# Side-chain changes in a nanobody against an iron-sulfur flavoprotein

The target was an iron-sulfur flavoprotein: MKIMVITSSPNKEGLTASCGEAAKRGIEKGNGEAVMVRLNDLNILRCEACDQGWGICRQEDRCKLEDDFEKVHEAMGEADGYVVVTPVYWGEMSESAKAFFDRLRRCEAKFSSDERNKIQNKPFICVAAAGGSGNGTLTCLTGMERLFFHLNRRDYKNITKFDYIGVTRRNKSYMLDAIEAGALKMAKGE

The starting nanobody, numbered sequentially along its chain, was: QVQLQESGGGLVQAGGSLRLSCAASGSNIRMLYAGWYRQAPGKLRELVAAIRLDGSTAYADSVKGRFTISRDNAKNTVYLQMNSLKAEDTAVYYCNALLNVRNYIAIYWGQGTQVTVSS

Predicted complex (target, then binder):
Amino acid sequence: MKIMVITSSPNKEGLTASCGEAAKRGIEKGNGEAVMVRLNDLNILRCEACDQGWGICRQEDRCKLEDDFEKVHEAMGEADGYVVVTPVYWGEMSESAKAFFDRLRRCEAKFSSDERNKIQNKPFICVAAAGGSGNGTLTCLTGMERLFFHLNRRDYKNITKFDYIGVTRRNKSYMLDAIEAGALKMAKGE
Amino acid sequence: QVQLQESGGGLVQAGGSLRLSCAASGSNIRMLYAGWYRQAPGKLRELVAAIRLDGSTAYADSVKGRFTISRDNAKNTVYLQMNSLKAEDTAVYYCNALLNVRNYIAIYWGQGTQVTVSS
């Protein structure tokens, strides 16, 4: 299986990167193909809510912005599952993660054909990585849960396809193992 | 080191044709998305044509019917066939690609190739 691992920290080293590498290890142990994406290495602009929310992305399978989002969104269509890792910034996901998911929300919210529906019915592991005290990790996970529930058209039948993992400095050693195990299970199609 | 190498630019008479090529060099590379952009002096860079992994294409209105984008996945190469060239097609043409290189996705740009269309 092909699993996309999306990390969203400006730092190439650190806890977020370690979580991404744990996912990569699990995918490879499951004989899957890991596809690593560092959002901060891409030019992904903020959603402009074109035409007061009624813009071309709601009517067609594209955003008007000329950046890297649609290139990555197309590649997501080839993946069978996703691991998403964000640092916890004051209880929220990172700026790069939020911008990416705001764009994804718009591009996945309308479907007149299956070609626009890149992520529906596919499994996710959602990781909030808190490098400091761990404060705000649960808050960040709650925000991610709400966002991904809406991305799946509020269809609770898909709730078992989403795992939410909080990683802190205190629990890092065993929660990296949990990420690896979850990614292994996903790569095996379980 | 992964690089995009453009070729095929040059000077051509109006009404003529050129074929641009862009090859990704390196091992363990897969081209997921590729496109051609152009920038004329004093203007913003604009998309000319794009080709997706499934072979679907998109074109700027100004080049539809005259330009054709294609790709050769075995060679990790994308082509732009430019026919019926006009003076306004004069620009530096840039290759842009989303590549998977040893499991990592990144955006790459070529250095550009000059296309000049004379009367």

Every structure and binding outcome here was computed, with no laboratory measurement behind it.

1. We began with Ile105 to Leu in the binder's CDR3. Isoleucine rested on Val35 and Val37 of a target strand and shared a backbone hydrogen bond with Met36. Predicted binding moved upward, and this became the working design. Leucine made the same contacts, so they left the gain unexplained; perhaps branching farther from the backbone fitted better.

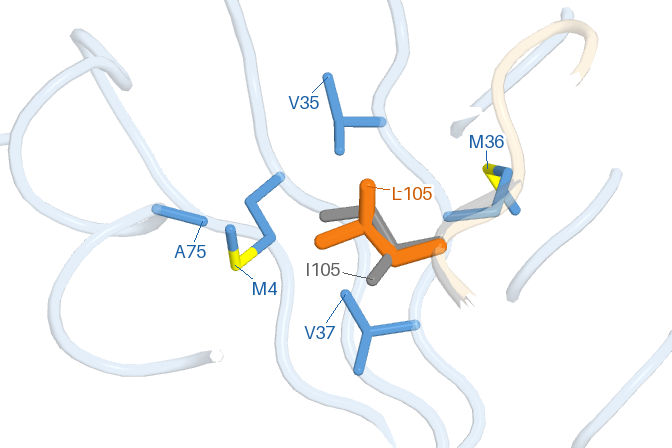
Ile105 to Leu near target Val35, Met36 and Val37, with the old side chain gray, the new one orange and target residues blue. The close-ups each come from a single predicted structure, whose polar contacts are dashed; some don't hold up in repeat predictions, and the text doesn't count them.

2. Next came Leu53 to Ile in CDR2, where leucine lay against Glu74 and Glu78 of a target helix. Modelled affinity was roughly maintained, and Leu53 stayed. Isoleucine touched both glutamates and also Ala75, apparently an equivalent nonpolar fit.

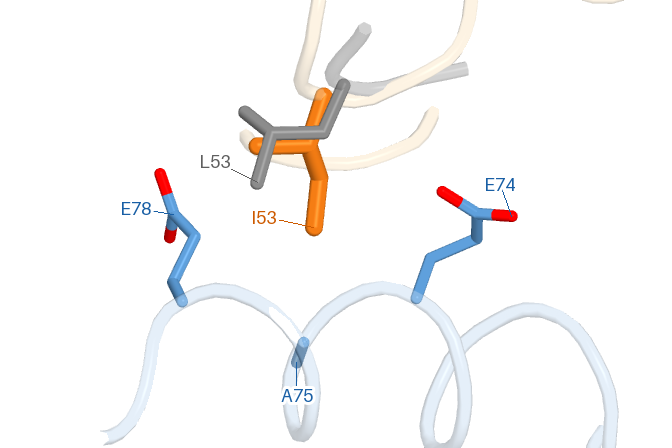
Leu53 to Ile near target Glu74, Ala75 and Glu78.

3. Asn103 to Lys changed a CDR3 residue that touched target Ala34 and bonded backbone to backbone with Met36. The binder was predicted to hold more loosely. Lysine kept the backbone bond but left Ala34 for target Lys24, probably an unwelcoming neighbor for another positive charge.

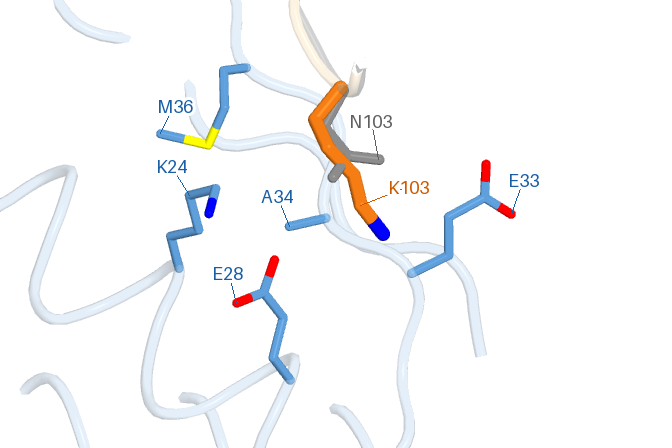
Asn103 to Lys near target Lys24, Ala34 and Met36.

4. Leu53 to Pro again replaced the leucine lying on target Glu74 and Glu78. Computed affinity was largely conserved, and we kept leucine. Proline's ring touched both glutamates, and new contacts elsewhere, including a salt bridge from binder Arg52 to Glu74, brought no net benefit.

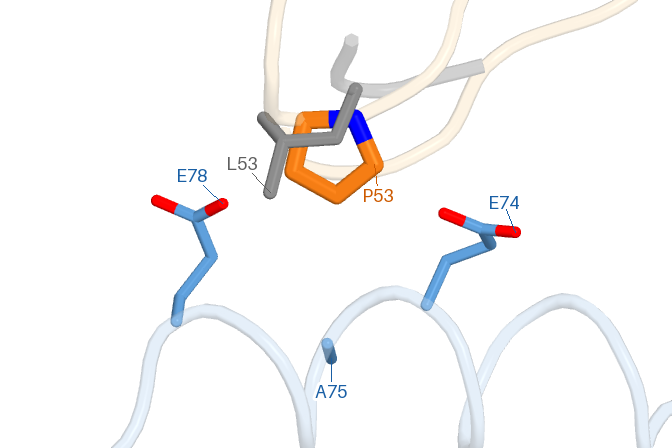
Leu53 to Pro near target Glu74, Ala75 and Glu78.

5. In CDR3, Leu98 to Phe enlarged a side chain resting on the target's helical Lys71. Binding was expected to be stronger than the working design's, and the change was carried forward. The ring reached Val72 as well as Lys71, plausibly burying more nonpolar surface. Binder Asp54 gained a salt bridge and Ser56 a hydrogen bond, both to target Arg62, while binder Asn96 lost its hydrogen bond to Lys71.

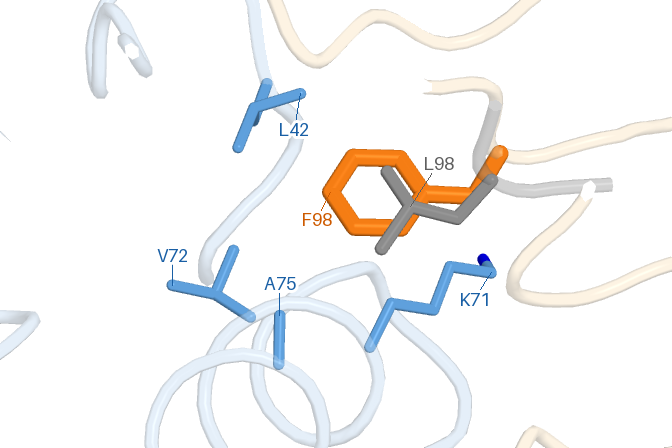
Leu98 to Phe near target Leu42, Lys71, Val72 and Ala75.

6. Leu105 to Trp altered the residue covering target Val35 and Val37 and bonded to Met36. In the model, the binder appeared to bind far less tightly. It could not be placed reliably, so no new contacts could be read. The bulky indole probably lacked room beside the strand.

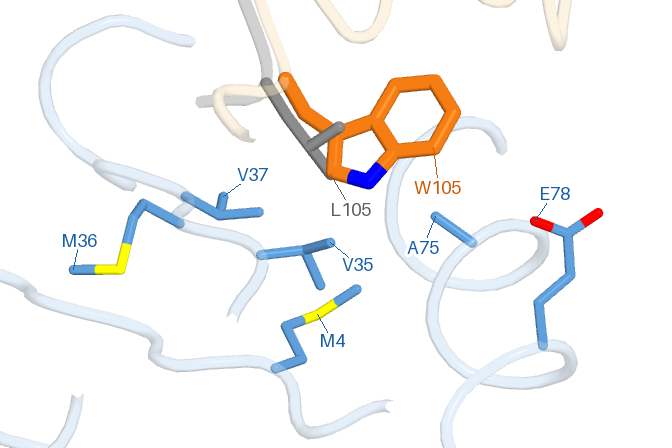
Leu105 to Trp near target Val35, Met36 and Val37.

7. In CDR1, Leu32 to Lys replaced a side chain that only grazed target Ala75. Predicted binding moved downward. Lysine formed a salt bridge with target Glu78 but came near the like-charged Lys2, and binder Arg30 switched from Glu78 to target Glu33. The new bridge seemed merely to displace an existing one.

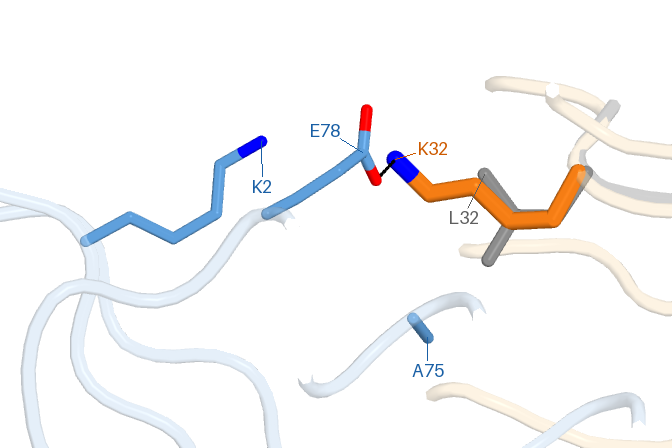
Leu32 to Lys near target Lys2, Ala75 and Glu78.

8. Leu105 to Ile restored the original residue where leucine met target Val35, Met36 and Val37, now with Phe98 present. Modelled affinity decreased sharply. The local contacts were unchanged, although binder Asp54 lost its bridge to Arg62 and Asn96 regained its bond to Lys71. This reinforced the preference for leucine, but the contacts did not explain the size of the drop.

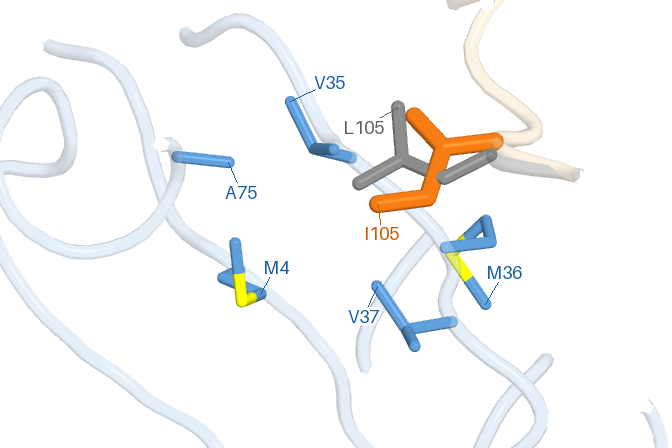
Leu105 to Ile near target Val35, Met36 and Val37.

9. We then tried Leu53 to Asn. Leucine lay on target Glu74 and Glu78 and by now also made a backbone hydrogen bond to Glu74. The model had this binder holding more loosely. Asparagine traded those contacts for a hydrogen bond to Glu78, and both binder Asp54 and Ser56 lost their links to Arg62. Covering the glutamates' carbon stems seemed more useful than bonding to a charged tip.

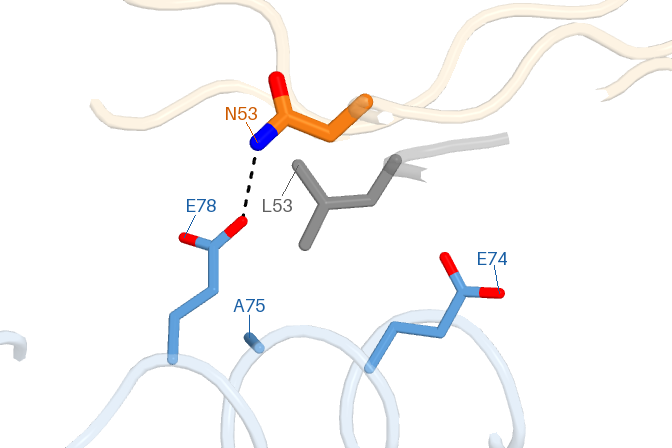
Leu53 to Asn near target Glu74, Ala75 and Glu78.

10. Asn96 to Arg lengthened a CDR3 residue that was scarcely in contact with target Lys71. Computed affinity was compromised. Arginine formed a salt bridge with target Asp68 but sat close to Lys71, where repulsion may have outweighed the attraction.

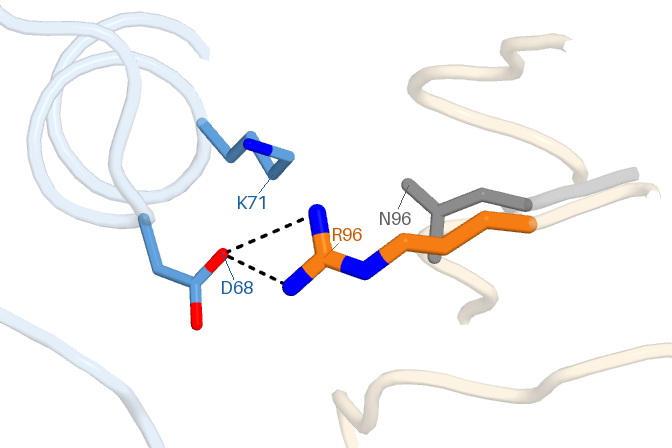
Asn96 to Arg near target Asp68 and Lys71.

11. In CDR2, Asp54 to Ser removed a carboxylate that paired with the target's loop residue Arg62 but lay near the acidic Glu74. Expected binding was on par with the working design's, and Asp54 stayed. Serine only brushed Glu74. Losing an attraction and a repulsion together may have evened out.

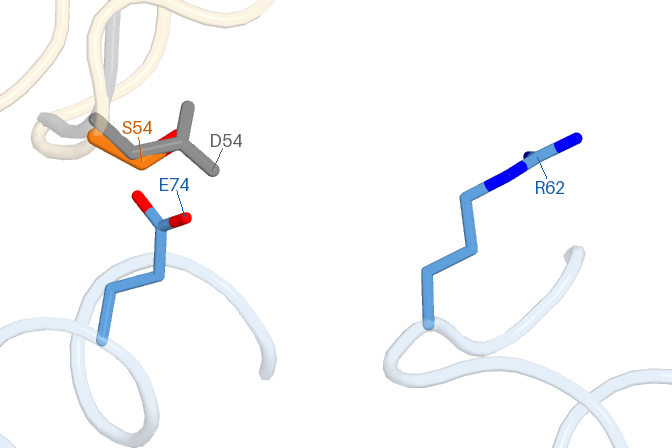
Asp54 to Ser near target Arg62 and Glu74.

12. Leu32 to Phe put a ring where leucine had hardly reached target Ala75. The binder appeared, by prediction, to bind less tightly. Phenylalanine settled against Ala75, and binder Asn96 and Asn103 each gained a hydrogen bond, so the contacts offered no explanation for the decline.

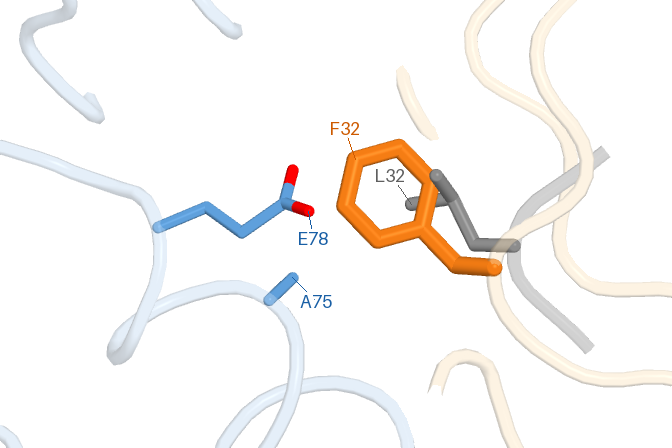
Leu32 to Phe near target Ala75 and Glu78.

13. Tyr104 to Ser shortened a CDR3 side chain that hydrogen-bonded to target Glu21 and leaned on Lys24 and Met36. Predicted binding fell. Serine kept only a faint touch on Met36. It offered a hydroxyl, but presumably lacked the ring needed to cover this surface and reach Glu21.

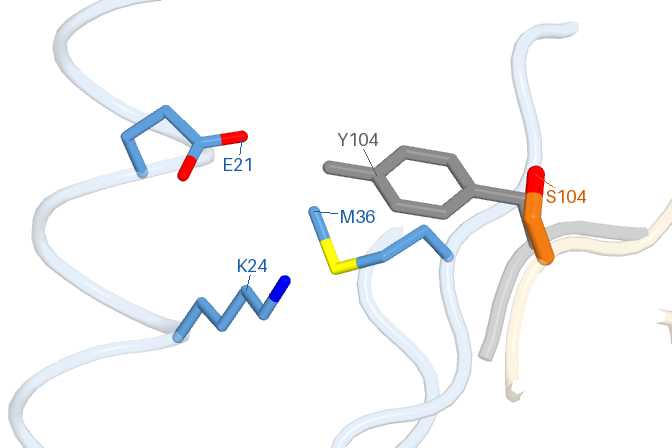
Tyr104 to Ser near target Glu21, Lys24 and Met36.

14. Ser56 to Asn changed the CDR2 residue hydrogen-bonded to target Arg62. Modelled affinity decreased. Asparagine found no lasting partner, and binder Asp54 also lost Arg62, although Arg52 gained a salt bridge with target Glu74. The larger amide may have disturbed the arrangement around Arg62.

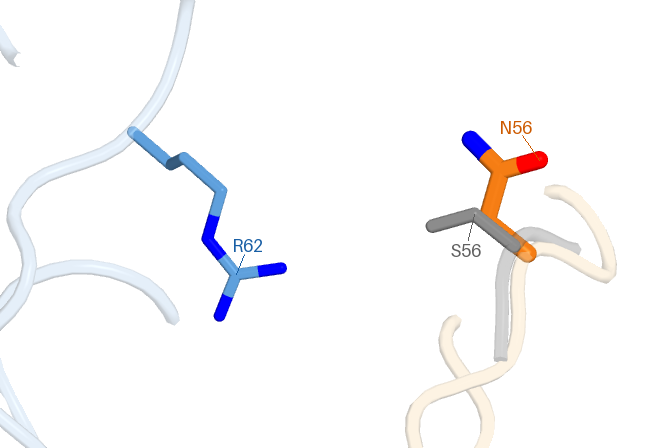
Ser56 to Asn near target Arg62.

15. We revisited Leu53 to Pro with Phe98 in place, where leucine touched target Glu74 and Glu78 and bonded to Glu74 through its backbone. This time a looser hold was predicted. Proline, which has no backbone NH, lost that bond along with the Glu78 contact, and both bonds to Arg62 disappeared. Binder Tyr33 gained contacts with target Glu70, evidently too little compensation. Proline was probably tolerated earlier because the backbone bond and the Arg62 bonds had not yet formed.

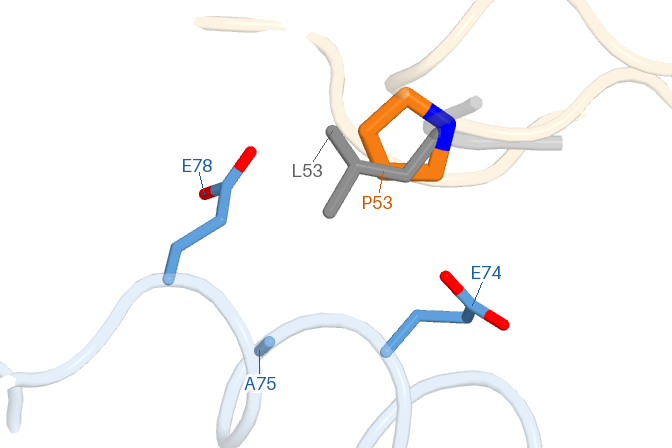
Leu53 to Pro near target Glu74, Ala75 and Glu78.

16. Asn103 to Ser shrank the residue that touched target Ala34 and paired with the Met36 backbone. Computed affinity was about the same, and we retained Asn103. Serine preserved the pairing and hydrogen-bonded to the Ala34 backbone. Unlike lysine, either small neutral residue seemed to suit this strand edge.

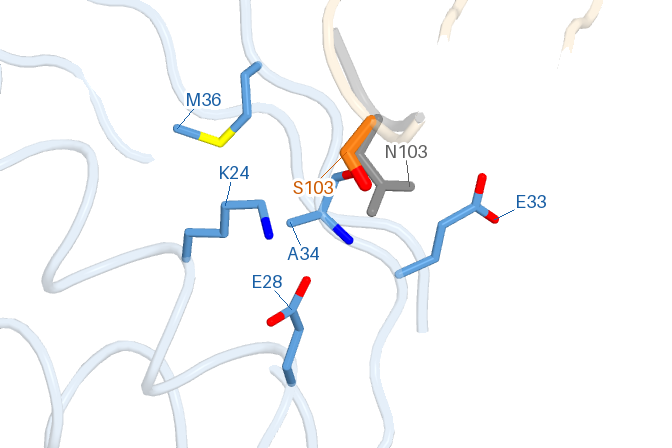
Asn103 to Ser near target Lys24, Ala34 and Met36.

17. In CDR1, Arg30 to Asn removed a charge that formed a salt bridge with target Glu78 while lying near Lys2. Binding was expected to be weaker than the working design's. Asparagine made no persistent target contact, both bonds to Arg62 were lost, and binder Tyr104 left Lys24. Arginine's bridge may have steadied the whole pose, despite the nearby positive charge.

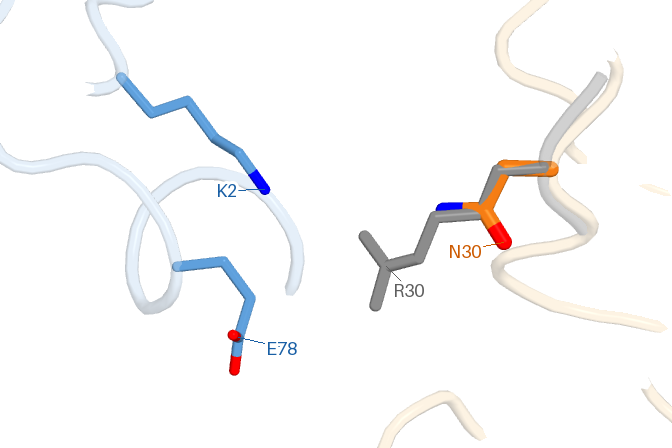
Arg30 to Asn near target Lys2 and Glu78.

18. Asp54 to Glu added one carbon to the side chain that paired with target Arg62 near Glu74. The modelled binder appeared to hold less tightly. Glutamate lost the bridge but remained near Glu74, and binder Ser56 lost its bond to Arg62. Unlike serine, it apparently kept the repulsion without the attraction.

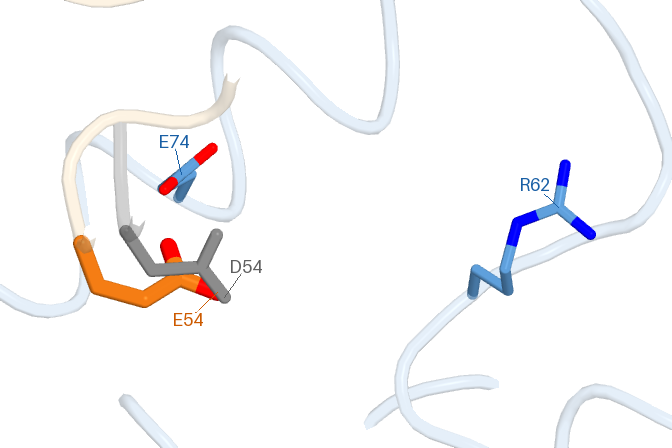
Asp54 to Glu near target Arg62 and Glu74.

The best design overall was variant 5, combining Ile105 to Leu with Leu98 to Phe. It had a confidently modelled interface and was predicted to bind far better than the starting nanobody.

Its sequence was: QVQLQESGGGLVQAGGSLRLSCAASGSNIRMLYAGWYRQAPGKLRELVAAIRLDGSTAYADSVKGRFTISRDNAKNTVYLQMNSLKAEDTAVYYCNAFLNVRNYLAIYWGQGTQVTVSS

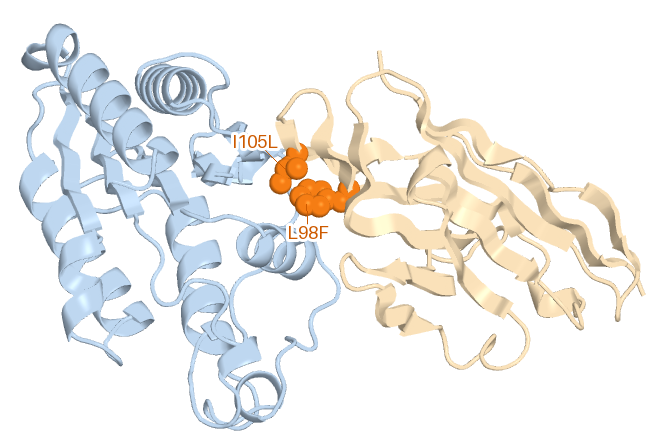
The final complex, with the target pale blue, the binder pale orange and the changed side chains, Phe98 and Leu105, as orange spheres.

Taken together, the predictions favored well-fitted nonpolar side chains in CDR3: leucine at binder position 105 on target Val35 and Val37, and phenylalanine at 98 on Lys71 and Val72. Alongside them, they favored tyrosine at 104, reaching Glu21, and a small neutral residue at 103, with the backbones of 103 and 105 bonded to Met36. In the other loops, they favored arginine at 30 for target Glu78, an aliphatic residue at 53 over Glu74 and Glu78, and serine at 56 for Arg62. Position 54 accepted aspartate or serine. Binder Tyr33, Arg52 and Ile107 also contacted the target but were never varied.

The predictions argued against tryptophan or isoleucine at 105, glutamate at 54, asparagine at 53, and proline at 53 once Phe98 was present. They also disfavored phenylalanine at 32 and added positive charge at 32, 96 or 103, each close to a target lysine. On this surface of mixed charges, an extra salt bridge or hydrogen bond was not by itself a sign of better predicted binding.